The target is the sulfurtransferase TusA from Alphaproteobacteria.

Target sequence: MWTKCNIAASSSDMEHDDTLDAVGLLCPLPVLKARKRLKSLQTGQVLRMVASDPAAQIDVPHFCTEADHTFLGTDESDENTVYYIQKN

Starting minibinder sequence: PMSAFEKTLSPKTRAKIRKIAEKFSEMLVKVFLENPNISKRDYRSLIDDGYARMVARIHQKVGISPAKIMDMHLGPQ

Modelled complex:
Amino acid sequence: MWTKCNIAASSSDMEHDDTLDAVGLLCPLPVLKARKRLKSLQTGQVLRMVASDPAAQIDVPHFCTEADHTFLGTDESDENTVYYIQKN
Amino acid sequence: PMSAFEKTLSPKTRAKIRKIAEKFSEMLVKVFLENPNISKRDYRSLIDDGYARMVARIHQKVGISPAKIMDMHLGPQ
């Protein structure tokens, strides 16, 4: 089983434990929903959040710093950005 | 997805609510861009206060209770 320390593939291949659909949600709703979803995860688990609001690229790193979670990275597509957030 | 309550609103009412939400989102984004080194406490306060003010504004302009507003999805699904 992959651990958080062993994820080294491309960001499109990053292992995750749960997915949150935040497409169409405006700041600050993606991070508010992420905060709630992360409460249900165990330490070390990774949330994969898909968002369309460009502001999430600003909001998510700040949220991770505030909530003391690890922002692992992004995977961008033409329409959306995927955010990987590890629960601490 | 759109809540059962949201589905009872006219398209005109939903558009009005989304416009209010967009204005508050734009204000929050401006503050983030102007304060790239915002502290953890100030970030949390900005988010919580901004959301509360958006909910209060929608309640004031549209008459929907704050609890129902907080259950809404404020974007397309």

Every structure and binding outcome described here is a computational prediction, not a measurement.

The first mutant, Ile47Met, is expected to be a weaker binder than the starting design. Ile47, on the binder's third helix, rests against the target's Pro28 and Leu32, and with methionine there the complex cannot be modelled with confidence. Both side chains are hydrophobic, so the compact, branched shape of isoleucine probably matters too.

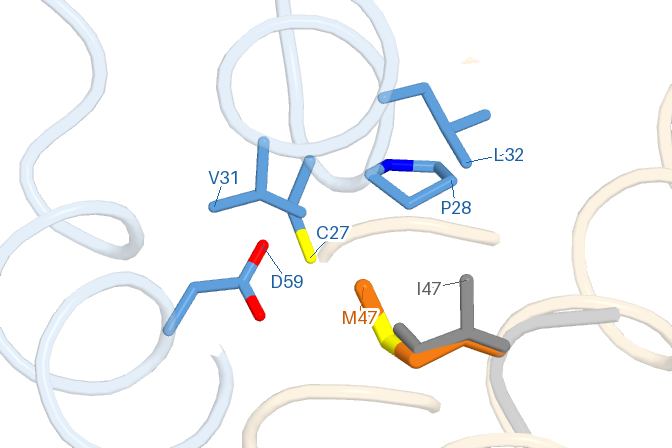
Ile47Met, with the old side chain in gray, the new one in orange, and target residues Cys27, Pro28, Val31, Leu32 and Asp59 in blue. Throughout, dashed lines are the polar contacts of just the one model drawn; some don't hold up in repeat predictions, and the text doesn't count them.

With Ile38Asn, predicted binding is far weaker. Ile38 sits in a binder loop and only grazes the target's His62, yet the polar replacement leaves no reliable binding arrangement. So light a contact does not explain so large a loss.

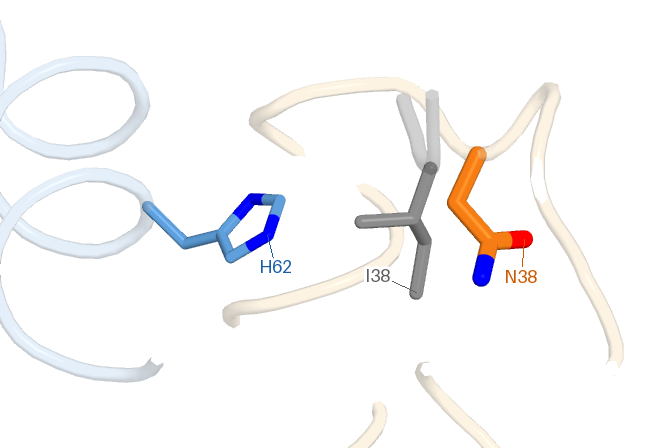
Ile38Asn, overlaid on the starting design's pose, beside target His62.

Gly75Phe is expected to hurt badly. This glycine, in the binder's tail, brushes the target's Gly24 and Leu25, and the mutant has no dependable placement on the target. A phenyl ring may be too bulky here, or the tail may need backbone angles that come easily only to glycine.

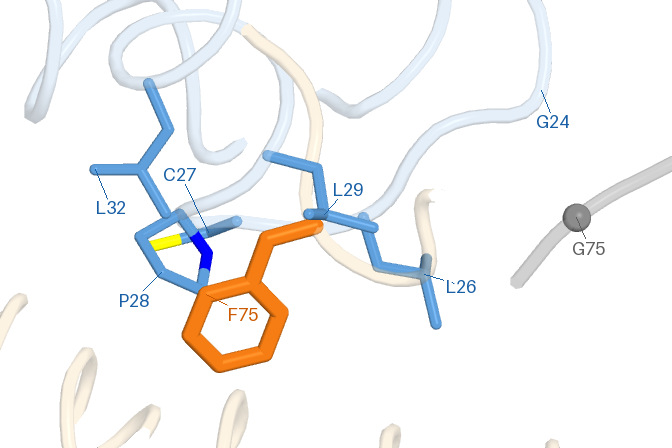
Gly75Phe, overlaid on the starting pose, with target Gly24, Leu26, Cys27, Pro28, Leu29 and Leu32.

Glu22Gln is far inferior by the score. Glu22, on the binder's second helix, lies against the target's Leu26, while the glutamine version yields no trustworthy complex. The mutation keeps the size and removes the charge, but a contact with leucine gives no clear reason why that charge should matter.

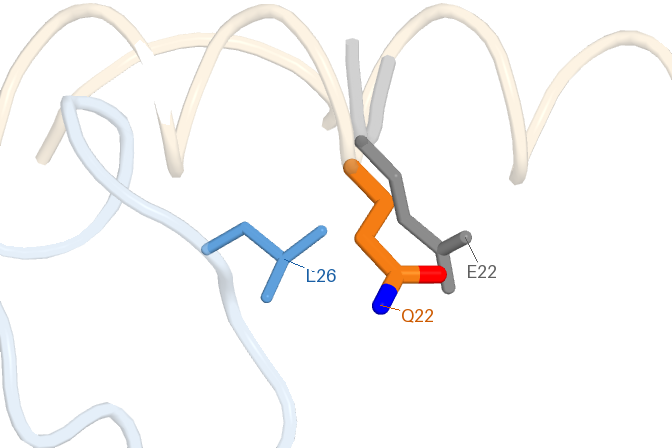
Glu22Gln, overlaid on the starting pose, next to target Leu26.

Predicted binding is weaker for Ile38Ala. Alanine trims away most of the loop side chain that skims the target's His62, and the binder's position becomes uncertain. Together with the larger loss from asparagine, this suggests that the site prefers hydrophobic bulk, perhaps to support the loop itself.

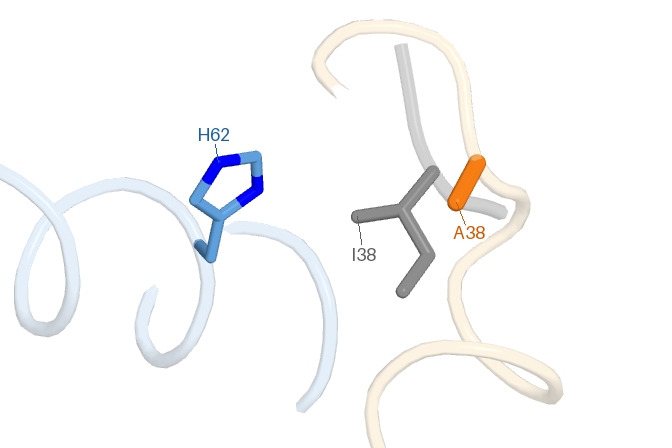
Ile38Ala, superimposed on the starting pose, near target His62.

The Pro36Ala mutant is expected to be a much weaker binder. Pro36 belongs to the same binder loop and makes only glancing contact with the target's His62. No convincing complex emerges with alanine. The loop's shape may be affected, but the contacts alone do not account for the result.

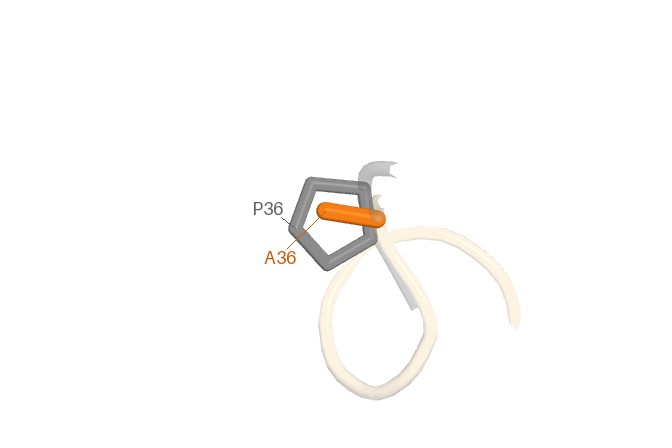
Pro36Ala, superimposed on the starting pose, with no target residue close enough to draw.

Tyr43Phe makes predicted binding far weaker. From the binder's third helix, Tyr43 hydrogen bonds to the side chain and backbone of the target's Asp59 and nestles against its His62, Phe63 and Glu66. Phenylalanine lacks only the hydroxyl, yet the mutant cannot be placed reliably, which points to that group as a polar anchor in the starting design.

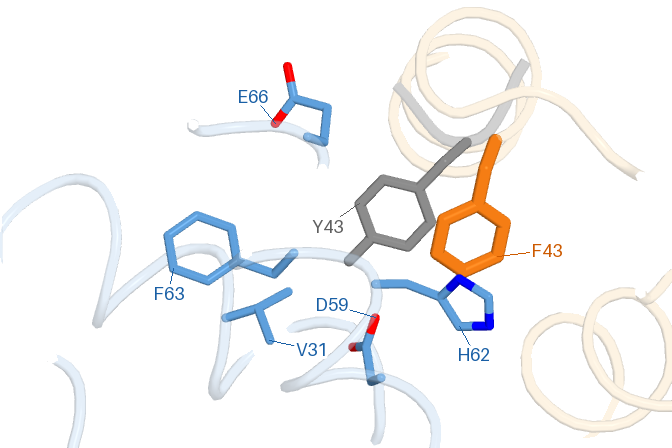
Tyr43Phe, overlaid on the starting pose, among target Val31, Asp59, His62, Phe63 and Glu66.

By the score, Arg44Ala is greatly inferior. The binder's Arg44 forms a salt bridge with the target's Glu66 and lies along both that residue and the target's Arg35. Alanine can supply neither the charge nor the reach, and the binding mode becomes unclear. The arginine's contacts apparently outweigh any repulsion from the positive Arg35.

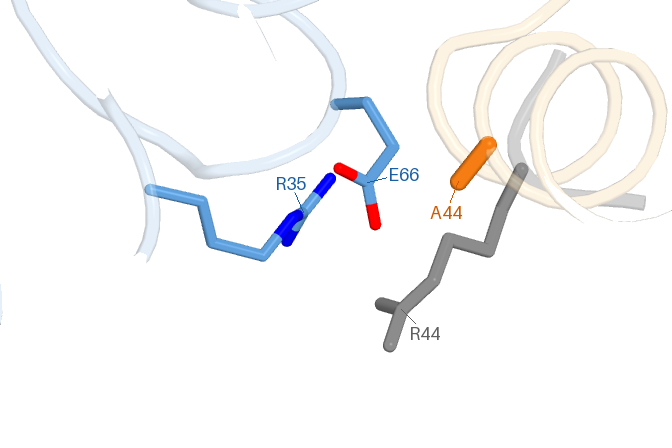
Arg44Ala, overlaid on the starting pose, with target Arg35 and Glu66.

Phe32Leu is expected to be a much stronger binder, and it replaces the starting design as the running best. On the binder's second helix, phenylalanine contacts the target's Cys27 and Ile58, whereas leucine meets its Ile58, Asp59 and His62. Elsewhere, binder Asp48 gains a salt bridge to target Arg35, and binder Tyr43 loses its hydrogen bond to the Asp59 backbone. The smaller side chain plausibly lets the binder settle better against the target's helix.

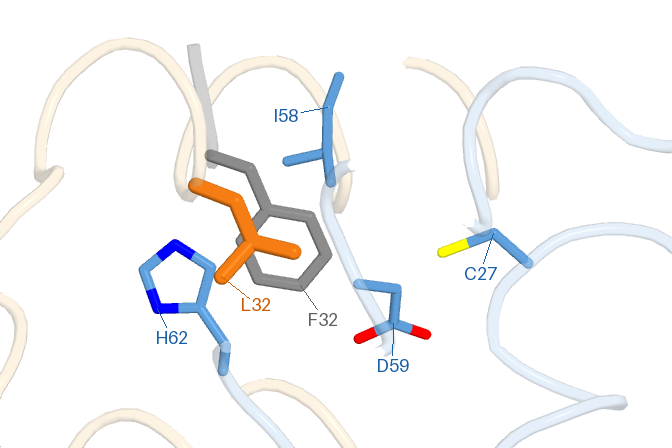
Phe32Leu with target Cys27, Ile58, Asp59 and His62.

Added to this running best, Ile47Gln is expected to hurt. Glutamine still touches the target's Pro28 but no longer its Leu32. The binder's second helix picks up some packing, and its Ser25 trades a hydrogen bond to the target's Cys27 backbone for one to Asp53. Meanwhile, the salt bridge from binder Asp48 disappears and binder Lys40 leaves target Thr65. As with methionine, a longer, more flexible side chain seems a poor substitute for isoleucine.

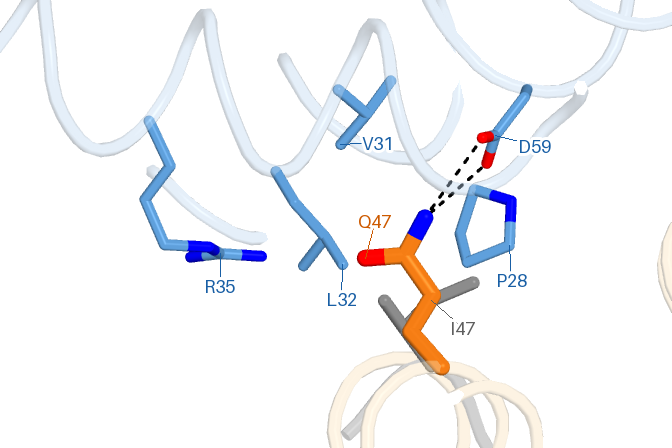
Ile47Gln with target Pro28, Val31, Leu32, Arg35 and Asp59.

Leu28Ile is superior by the score and is carried forward with Phe32Leu. In the running best, this leucine on the binder's second helix contacts only the target's Pro28, and isoleucine reaches its Cys27 as well. Moving the branch point closer to the backbone probably gives a snugger fit against this target loop.

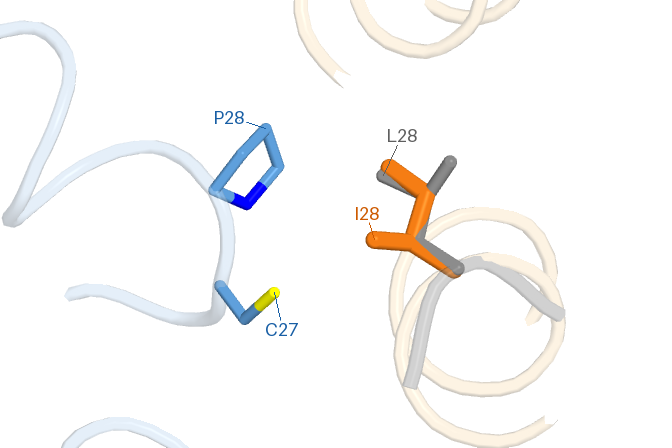
Leu28Ile beside target Cys27 and Pro28.

With Arg44Trp, predicted binding is weaker, so arginine stays. Tryptophan spreads over the target's Arg35, Phe63, Glu66 and Ala67 and hydrogen bonds to the Glu66 backbone. However, the salt bridge to Glu66 is gone, as is the contact between binder Lys40 and target Thr65. Read alongside Arg44Ala, this suggests that the charge pair is worth more than broader packing.

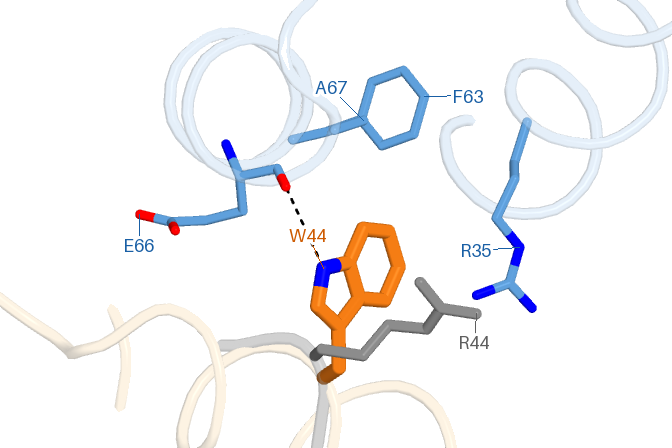
Arg44Trp with target Arg35, Phe63, Glu66 and Ala67.

Glu26Ala leaves predicted binding about the same and is not kept. Although the position is on the binder's second helix, neither glutamate nor alanine makes a lasting contact with the target, which likely explains why the charge can go at no evident cost.

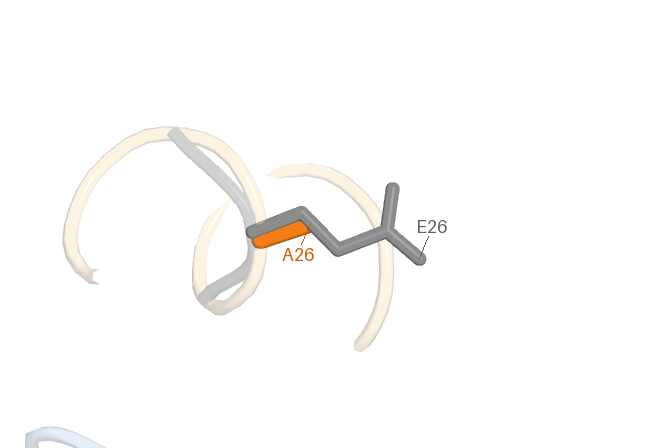
Glu26Ala, with no target residue near enough to be shown.

Ala21Gln is expected to help, and it joins the running best. Old and new side chains alike, on the binder's second helix, merely skim the target's Leu26. The differences lie elsewhere: binder Arg18 now hydrogen bonds to the backbone of target Gly24 and leans on Leu26. Binder His73 shifts from target Leu25 to Leu29, which binder Leu74 no longer touches. The benefit therefore looks indirect, perhaps a small adjustment in how the helices sit.

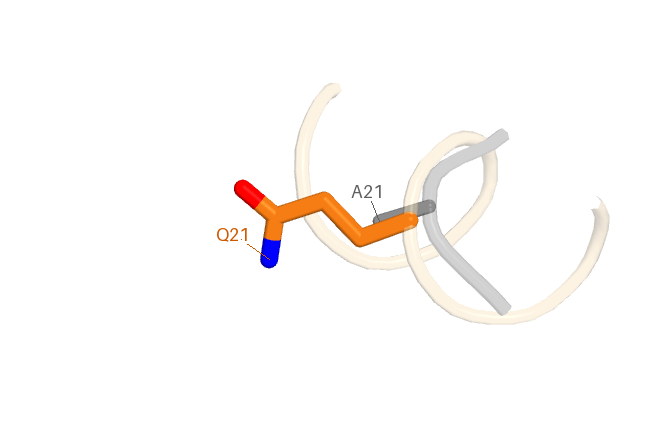
Ala21Gln, with no target residue within drawing range.

Gln77Asp is roughly level by the score, and glutamine is retained. At the end of the binder's tail, Gln77 rests on the target's Lys36. Aspartate instead forms a salt bridge with the target's Arg37, while the backbone of binder Pro76 loses its hydrogen bond to Lys36. An acid suits this basic patch, but the gain and the losses seem to cancel.

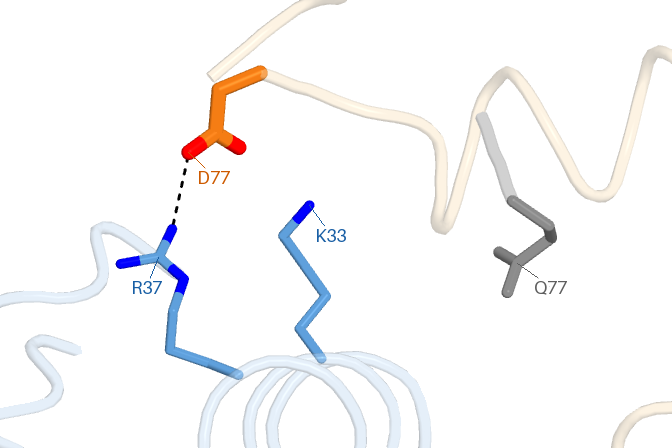
Gln77Asp, with the earlier binder laid onto the new pose, near target Lys33 and Arg37.

Phe24Tyr is expected to make little difference, leaving the running best as it is. Neither ring at this position on the binder's second helix engages the target consistently, so the added hydroxyl has no apparent partner across the interface.

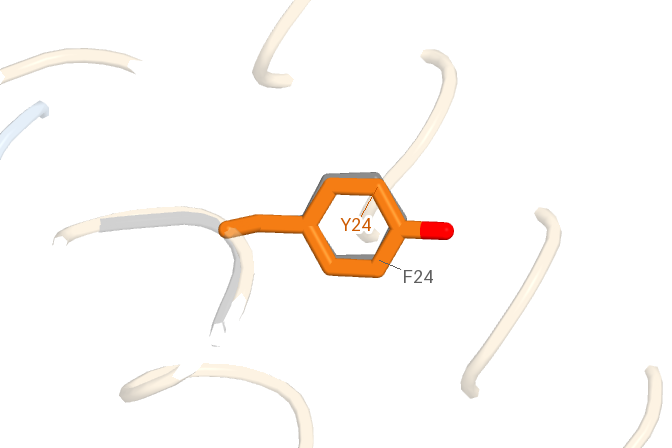
Phe24Tyr, with no target residue close enough to appear.

For Pro36Leu, predicted binding is essentially unchanged, and proline stays. Where the binder's proline only brushes the target's His62, the leucine's backbone hydrogen bonds to it, but binder Leu32 loses its own contact with that histidine. Proline is thus not essential in this design. The loss with alanine might reflect its small size, or the different background in which it is tested.

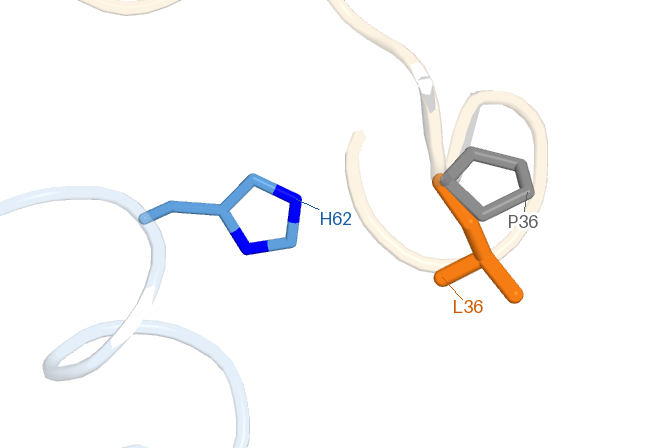
Pro36Leu next to target His62.

Tyr51Phe is expected to bind about as well as the running best and is not adopted. From the binder's third helix, either ring covers the target's Leu29 and Leu32, although binder Leu74 loses touch with target Lys33 in the mutant. The ring appears to do the work here, in contrast to position 43, where removing the hydroxyl is costly.

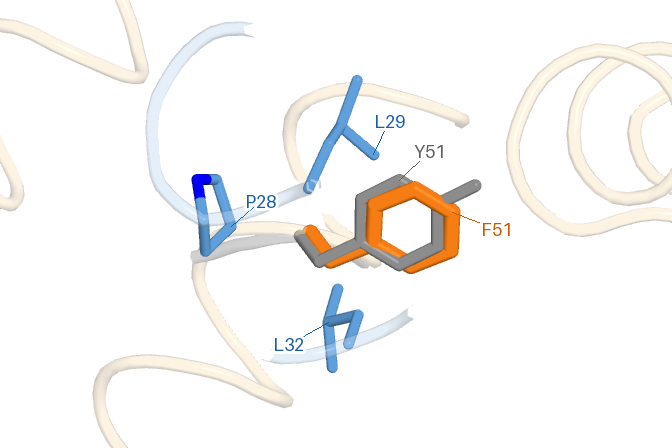
Tyr51Phe with target Pro28, Leu29 and Leu32.

The best design overall is Ala21Gln + Leu28Ile + Phe32Leu. It is expected to be a much stronger binder than the starting design, and its interface is modelled with confidence.

Final sequence: PMSAFEKTLSPKTRAKIRKIQEKFSEMIVKVLLENPNISKRDYRSLIDDGYARMVARIHQKVGISPAKIMDMHLGPQ

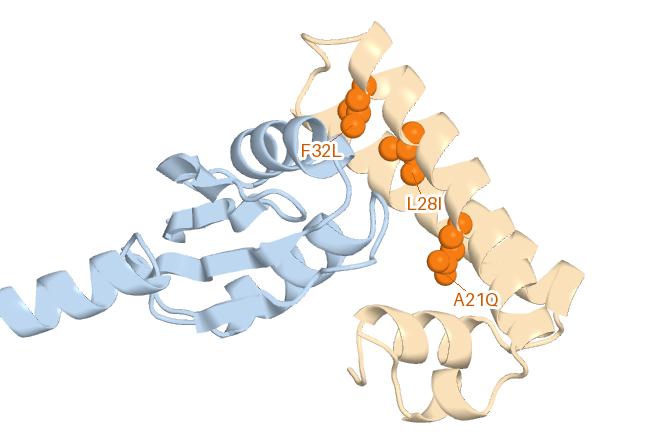
The whole final complex, with the target in pale blue, the binder in pale orange, and the side chains of Gln21, Ile28 and Leu32 as orange spheres.

The predictions favor a binder that covers the target's Cys27, Pro28, Leu29, Leu32 and Ile58 with hydrophobic side chains of well-matched shape. On the binder, that means leucine over phenylalanine at 32, isoleucine at 28 and 47, and an aromatic ring at 51, with or without a hydroxyl. Binder Val29 and Leu33 add to this packing, though neither is varied here.

Around that patch, the predictions favor specific polar partners: binder Tyr43 hydrogen bonding to target Asp59, and binder Arg44 pairing with target Glu66. They also prefer glutamine at binder position 21 and glutamate at 22, for less obvious reasons. The final model adds salt bridges from binder Asp48 and Lys40 to target Arg35 and Asp68, respectively. Binder Arg18 and Ser25 hydrogen bond to the target's loop backbone, and the backbone at the binder's tail end does the same with target Lys33 and Lys36, although the separate worth of these contacts is untested.

The changes to avoid in the binder, according to the predictions, are methionine or glutamine at 47, loss of the hydroxyl at 43, and alanine or tryptophan at 44. Lightly touching loop positions deserve care as well, since a small or polar residue at 38, alanine at 36 and a bulky ring at 75 are all expected to weaken the starting design. Positions 24, 26 and 77 look more forgiving, at least for the substitutions tried.